# Fitting a minibinder to a diguanylate cyclase domain

The surface this binder covers is a stretch of beta sheet, bordered by a helix and a few loops, on a diguanylate cyclase domain-containing protein from the Rhizobium/Agrobacterium group. The binder has 65 residues and lays two helices across the site.

Target sequence: MSTAESPDGVILVVRVGNFDEIGRRYGPQWADTLLQSIAWIVHSSVRHGDLVARVASDEVGIYLPNATMENVNKICERIRARVYETTFIAGQERQIPVTVRFGGTRVGDQSAFQALSEAANSAALAEEEAGPLLFRELFS

Starting binder: QEIEELIEQYDKMLREANKERTLEIDGVKFVTKNGKAYIVKDDGSEEEVKLLTILYYLVLYKIRQ

Every structure and outcome here is computed, and none has been measured in the lab. Each mutant is built on the running best and compared with it, and its swaps carry forward only if it takes over that place. Swaps always refer to the binder.

## Helix 2 and the target's sheet

What does L51E do? Binder L51, at the start of helix 2, rests on target V55.

Result: Predicted binding is much weaker, and no reliable pose emerges. A charged glutamate is probably a poor partner for valine, especially with the target's acidic E59 nearby.

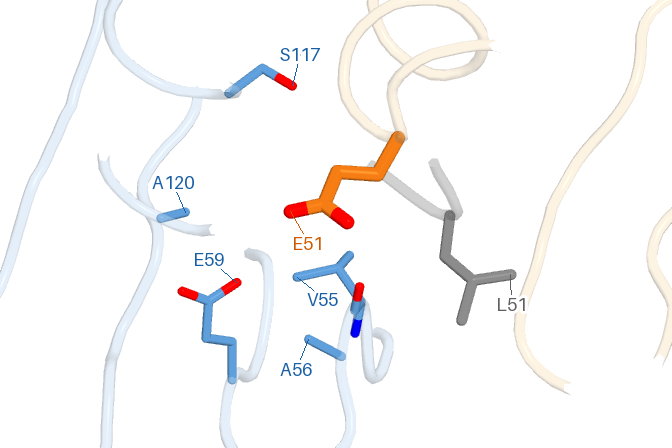
L51E overlaid on the earlier pose near target V55, A56 and E59, with the old side chain gray, the new one orange and target residues blue. These views use one predicted model apiece and draw its polar contacts as dashes; only those that persist from model to model count as bonds in the text.

How do S45T and Y56A fare together? Binder S45 has no steady contact with the target, while Y56 lies against target I11 and F113 and hydrogen-bonds to the backbone of G108.

Result: Predicted affinity decreases sharply, leaving the binder's placement uncertain. The likelier cause is Y56A, since alanine offers neither the ring nor the hydroxyl.

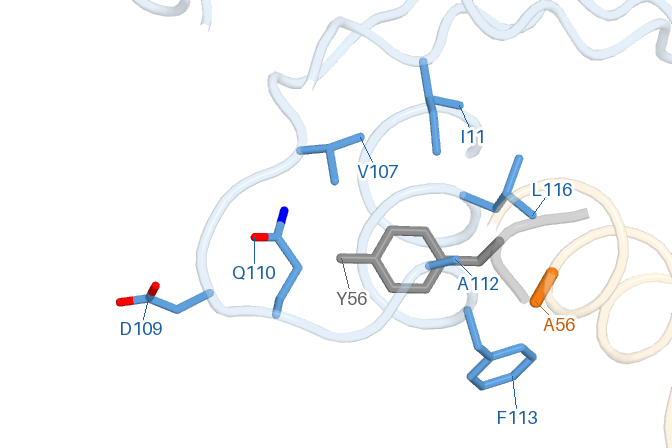
Y56A beside target I11, V107 and F113.

What about I7L with Y56I? Binder I7, on helix 1, touches target L51, and Y56 spans target I11, F113 and G108.

Result: The pair is predicted to impair binding severely, with no dependable pose. Isoleucine is hydrophobic, but it may lack the reach of tyrosine, and its side chain cannot hydrogen-bond.

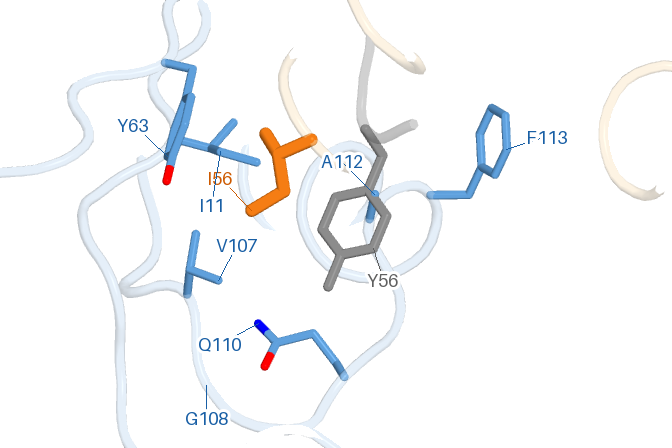
Y56I among target I11, G108 and F113.

Does L52I, which only moves a branch point, make a difference? Binder L52 nestles among target V13, V55, F113 and S117.

Result: Predicted binding is stronger, and this mutant becomes the running best. I52 trades target S117 for I11 and keeps its other partners, perhaps suiting the hydrophobic sheet better in this pose. Elsewhere, binder I3 reaches target G49 and Y63, and binder K50 forms a salt bridge with target E59, while binder L14 and L55 lose packing.

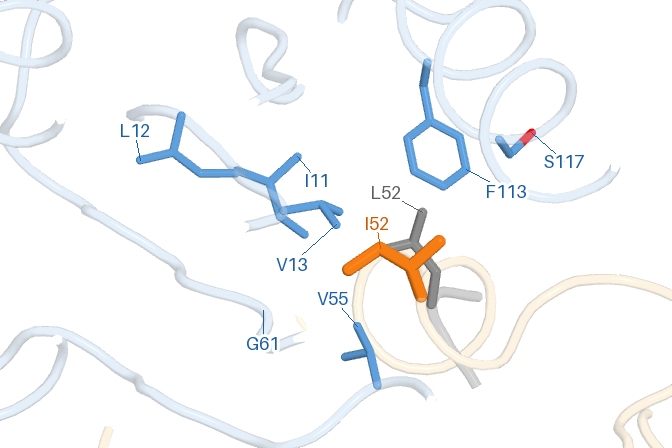
L52I surrounded by target I11, V13, V55 and F113.

## Helix 1, the loop and their neighbors on helix 2

What happens with L14Y? Binder L14, on helix 1, now only grazes target R54.

Result: Predicted affinity decreases. Y14 leans on target R54 and A56 and hydrogen-bonds to the A56 backbone, and helix 2 adds some packing. However, binder I3 lets go of target G49 and Y63, and the K50 salt bridge disappears. The local gain seems to cost more elsewhere.

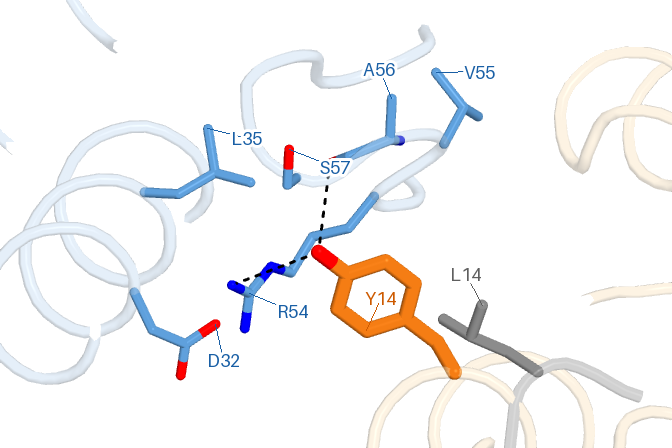
L14Y next to target R54, V55 and A56.

How does the complex respond to Y10F plus K50S? Binder Y10 touches target A53 and hydrogen-bonds to the R54 backbone. Binder K50, in the loop before helix 2, pairs with target E59, touches N121 and sits near the like-charged R15.

Result: The swaps are predicted to destabilize the complex. The pose shifts, and neither new residue holds a steady contact. Losing the hydroxyl, the charge or both could be responsible.

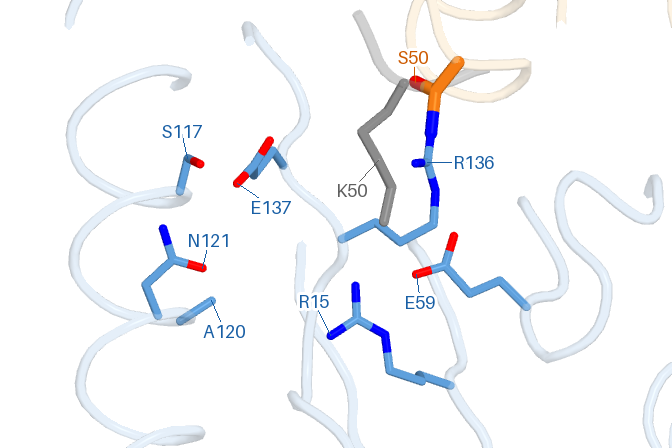
K50S near target R15, E59 and N121.

What comes of I3V with Y56E? Binder I3 contacts target G49, D50, L51 and Y63, and binder Y56 still meets target I11, F113 and G108.

Result: Predicted binding is far weaker, and the binder cannot be placed with confidence. A carboxylate between hydrophobic side chains is probably costly, though shortening I3 may contribute.

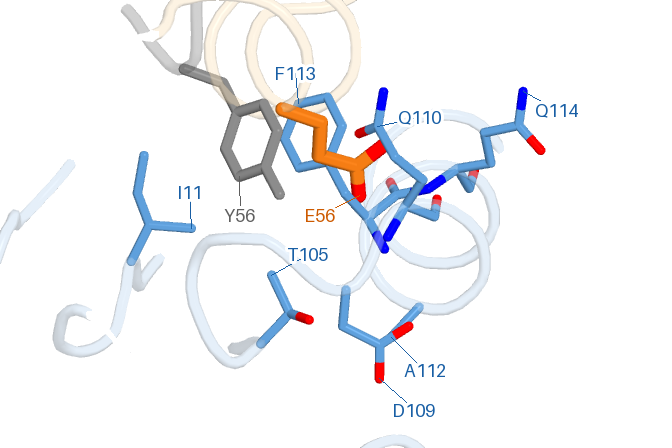
Y56E overlaid on the earlier pose beside target I11, D109 and F113.

What if Y10E and Y56M replace two tyrosines at once? Their rings rest on target A53 and on I11 and F113, respectively, and each residue hydrogen-bonds to the target's backbone.

Result: Predicted affinity decreases steeply, and no convincing pose appears. Neither replacement has tyrosine's ring or hydroxyl, so both helices may lose an anchor.

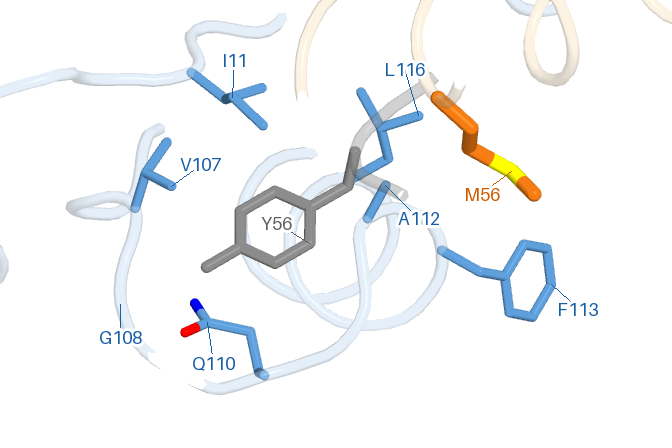
Y56M with target I11, G108 and F113.

Where do T53V and V59A lead? On helix 2, binder T53 touches target F113, and binder V59 touches target Y63 and V107.

Result: They are predicted to impair binding greatly. V53 keeps target F113, but A59 reaches only Y63. The pose moves, adding some contacts while breaking the K50 salt bridge and loosening binder I3. A gap left by alanine is one plausible trigger.

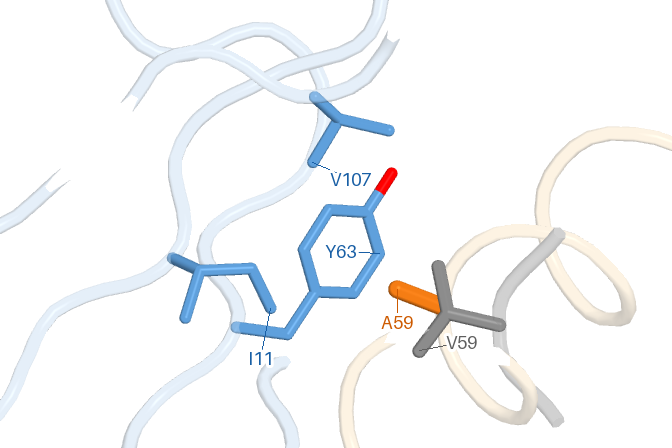
V59A facing target I11, Y63 and V107.

What is the effect of L6A alone? Binder L6 extends from helix 1 onto target L51 and Y63.

Result: Predicted binding is much weaker, with no trustworthy pose. This single swap suggests that helix 1 needs more bulk than alanine provides, whether to cover that patch or to brace the binder's own fold.

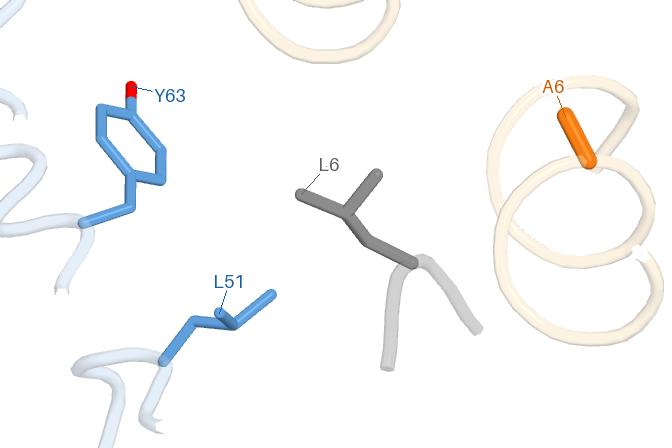
L6A overlaid on the earlier pose against target L51 and Y63.

And L6D together with I52T? Binder L6 covers target L51 and Y63, while binder I52 sits among target I11, V13, V55 and F113.

Result: The pair is predicted to destabilize the complex badly, and its arrangement is left unresolved. Both swaps put polar groups on hydrophobic surfaces, where they would likely shed water with little in return.

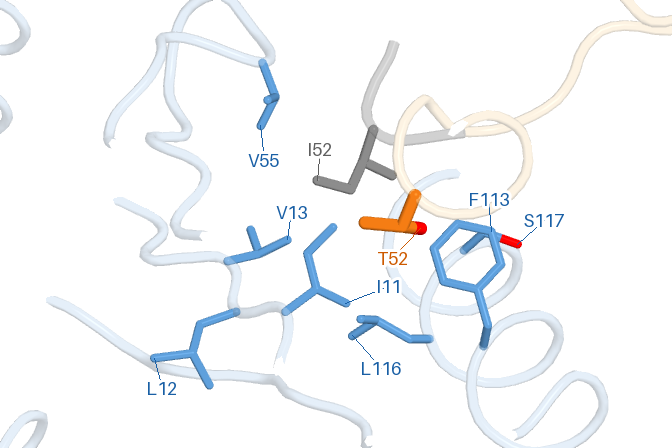
I52T overlaid on the earlier pose among target I11, V13, V55 and F113.

How do T53S and Y56V play out? Both original residues touch target F113, and Y56 also engages target I11 and G108.

Result: Predicted affinity decreases by a wide margin, without a reliable pose. The smaller side chains probably leave F113 poorly covered, and valine cannot replace the tyrosine's hydrogen bond.

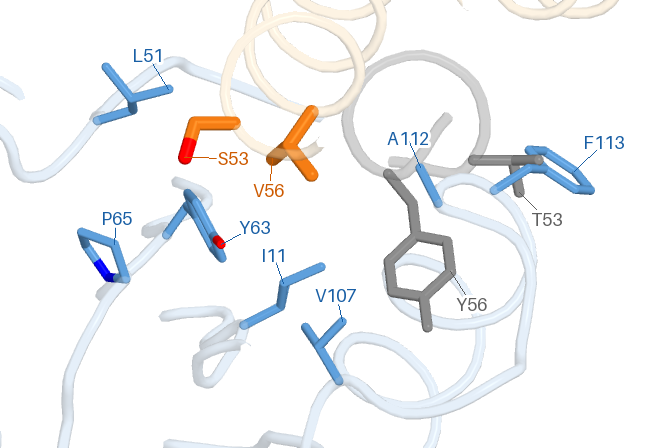
Y56V and T53S near target I11, V107 and F113.

What does K50S do by itself? The lysine bridges to target E59 and lies along N121, close to R15.

Result: Predicted binding is far weaker. S50 merely brushes target S117 and N121, the pose shifts, and binder I3 loses packing while I52 exchanges target I11 for S117. Lysine's length and charge may help position the binder. The contacts do not explain why the loss is milder when Y10F is also present.

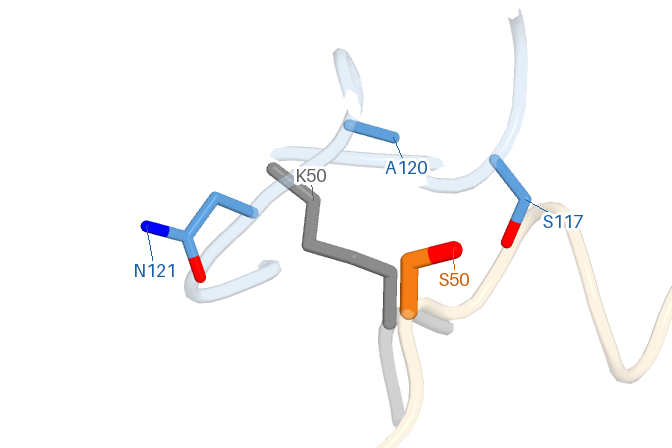
K50S, with the old binder overlaid on the new pose, near target S117, A120 and N121.

What about K50I and I63V, at opposite ends of helix 2? Binder K50 meets target E59 and N121, and binder I63 rests on target D8 and V107.

Result: The swaps are predicted to impair binding heavily, and no clear pose remains. Isoleucine, like serine, cannot form the salt bridge, although the shorter residue at 63 may share the blame.

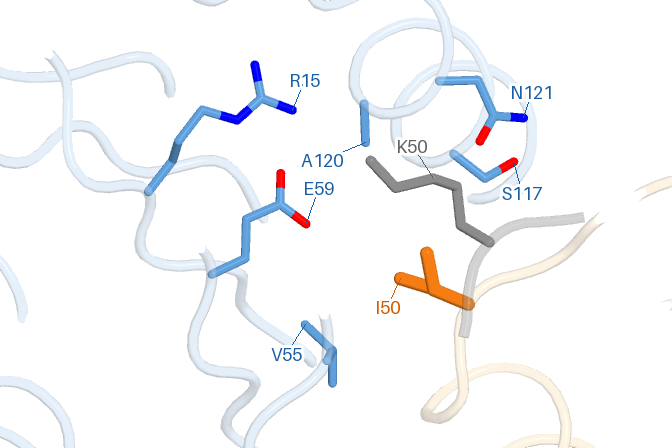
K50I overlaid on the earlier pose near target R15, E59 and N121.

## The patch around target L51 and Y63

What follows from I7L with D11N? Both lie on helix 1, where I7 touches target L51 and D11 has no lasting target contact.

Result: Predicted affinity increases, and both swaps join the running best. L7 still touches target L51, N11 makes no steady contact, and binder K50 slips off target N121, so the contacts offer no clear explanation. The result does suggest that Y56I was the trouble in the earlier I7L pairing.

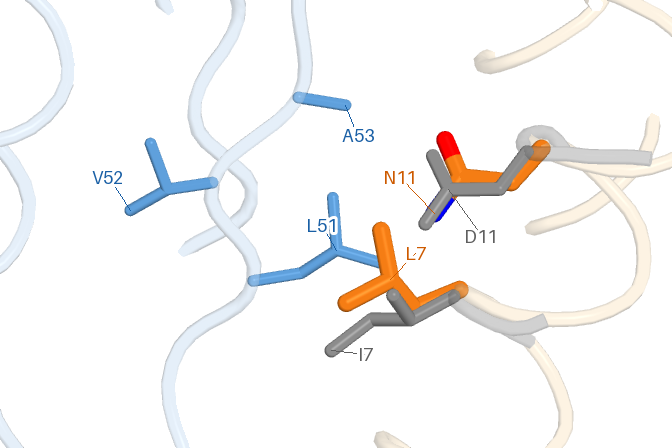
I7L and D11N beside target L51, V52 and A53.

How do I52L and L55F work together? Binder I52, which returns to leucine, currently contacts target I11, V13 and V55. Binder L55, a turn along the helix, touches target L51.

Result: The pair is predicted to improve binding and becomes the running best. F55 spreads over target L51, A53, V55, G61, I62 and Y63, and L52 recovers its original partners. As the pose shifts, binder K62 hydrogen-bonds to the backbone of target G49, and binder L6 leaves target L51 and Y63. Target G61 has no side chain, which probably leaves a hollow that suits a ring, but neither swap is tested alone in this background.

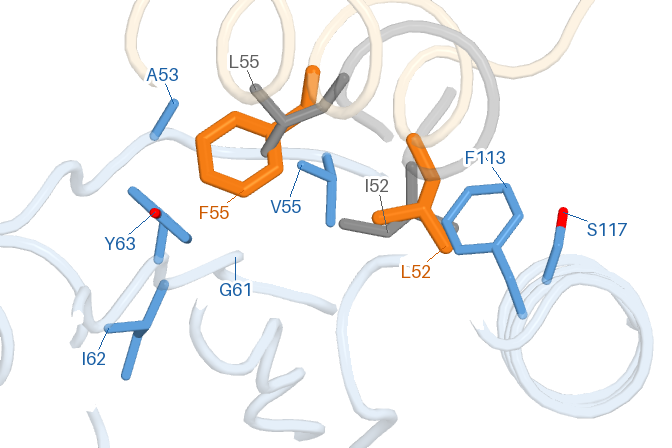
I52L and L55F against target V55, G61, Y63 and F113.

## Along helix 2 and beyond its contact face

What happens when L51V accompanies V59F? Binder L51 lies on target V55, and binder V59 fits against target I11 and Y63.

Result: Predicted binding is much weaker, and the pose becomes uncertain. Phenylalanine may crowd a space sized for valine, while valine at 51 is shorter than leucine and less comfortable in a helix.

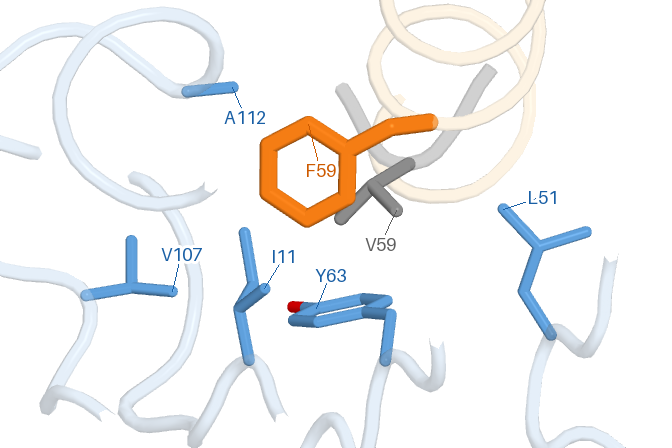
V59F next to target I11, Y63 and V107.

What do E4D and V49I bring? Neither binder E4, on helix 1, nor V49, in the loop, touches the target consistently.

Result: Predicted affinity is essentially unchanged, so the running best stays. The new residues also lack steady contacts, which likely explains why these conservative swaps matter little.

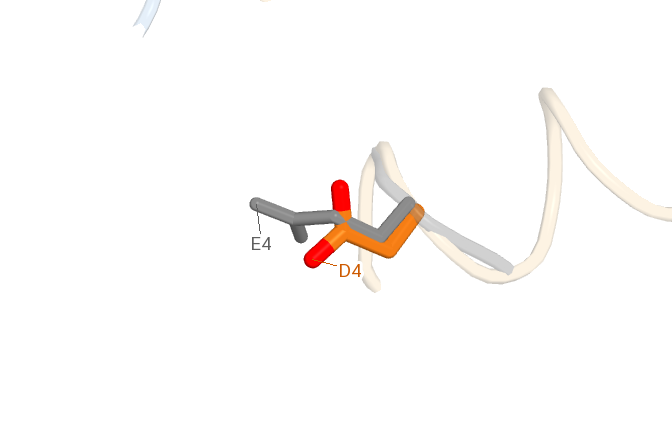
E4D, with no target residue close enough to be drawn.

How does L51T with Y56L compare? Binder L51 touches target V55, while Y56 contacts target I11 and F113 and bonds to the G108 backbone.

Result: The swaps are predicted to destabilize the complex. T51 keeps target V55, and L56 settles on target F113 and L116, giving up I11 and the hydrogen bond. Binder L52 gains a backbone hydrogen bond to target V55 but loses V13 and F113. Leucine seems to do part of tyrosine's job, though different backgrounds and partner swaps prevent a clean comparison with the other replacements at 56.

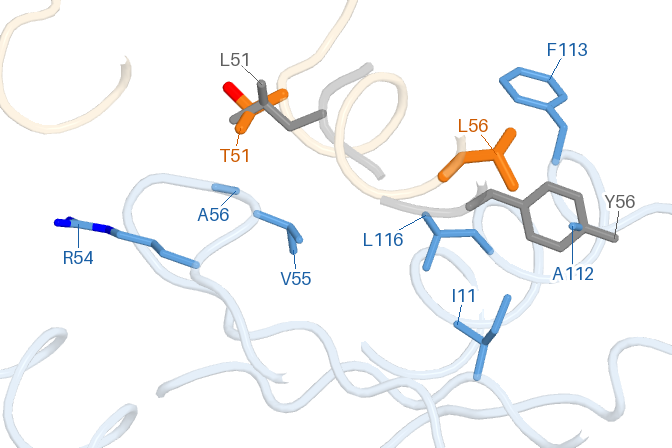
Y56L and L51T near target I11, V55, F113 and L116.

## The whole interface

The best design overall comes from the I52L and L55F mutant. It differs from the start by I7L, D11N and L55F, its interface is modelled with confidence, and its predicted binding is far stronger.

Final binder: QEIEELLEQYNKMLREANKERTLEIDGVKFVTKNGKAYIVKDDGSEEEVKLLTIFYYLVLYKIRQ

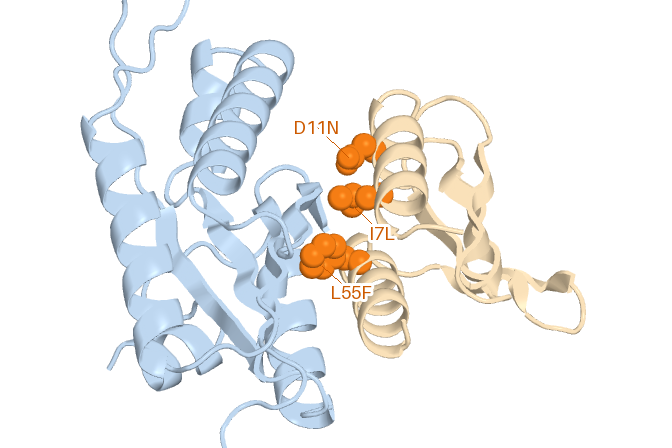
The final complex, with the target pale blue, the binder pale orange and the side chains that differ from the start as orange spheres.

The predictions favor a closely fitted hydrophobic face on binder helix 2. That means leucine or isoleucine at 52 against target V13 and V55, and phenylalanine at 55, tested alongside L52, over target G61. At 56 they favor tyrosine, which both covers target I11 and F113 and bonds to the G108 backbone. Every mutant that replaces it fares worse, though each carries a second swap. Paired swaps likewise support keeping leucine at binder position 51 and valine at 59.

Around that core, the predictions favor lysine at binder position 50, which in the final pose lies along target S117 and N121. On helix 1 they favor leucine at 6 and, less certainly, tyrosine at 10 for its bond to the target's R54 backbone. They argue against placing acidic residues on the hydrophobic patch, trimming the side chains that cover it, or adding a contact at the edge that pulls others apart.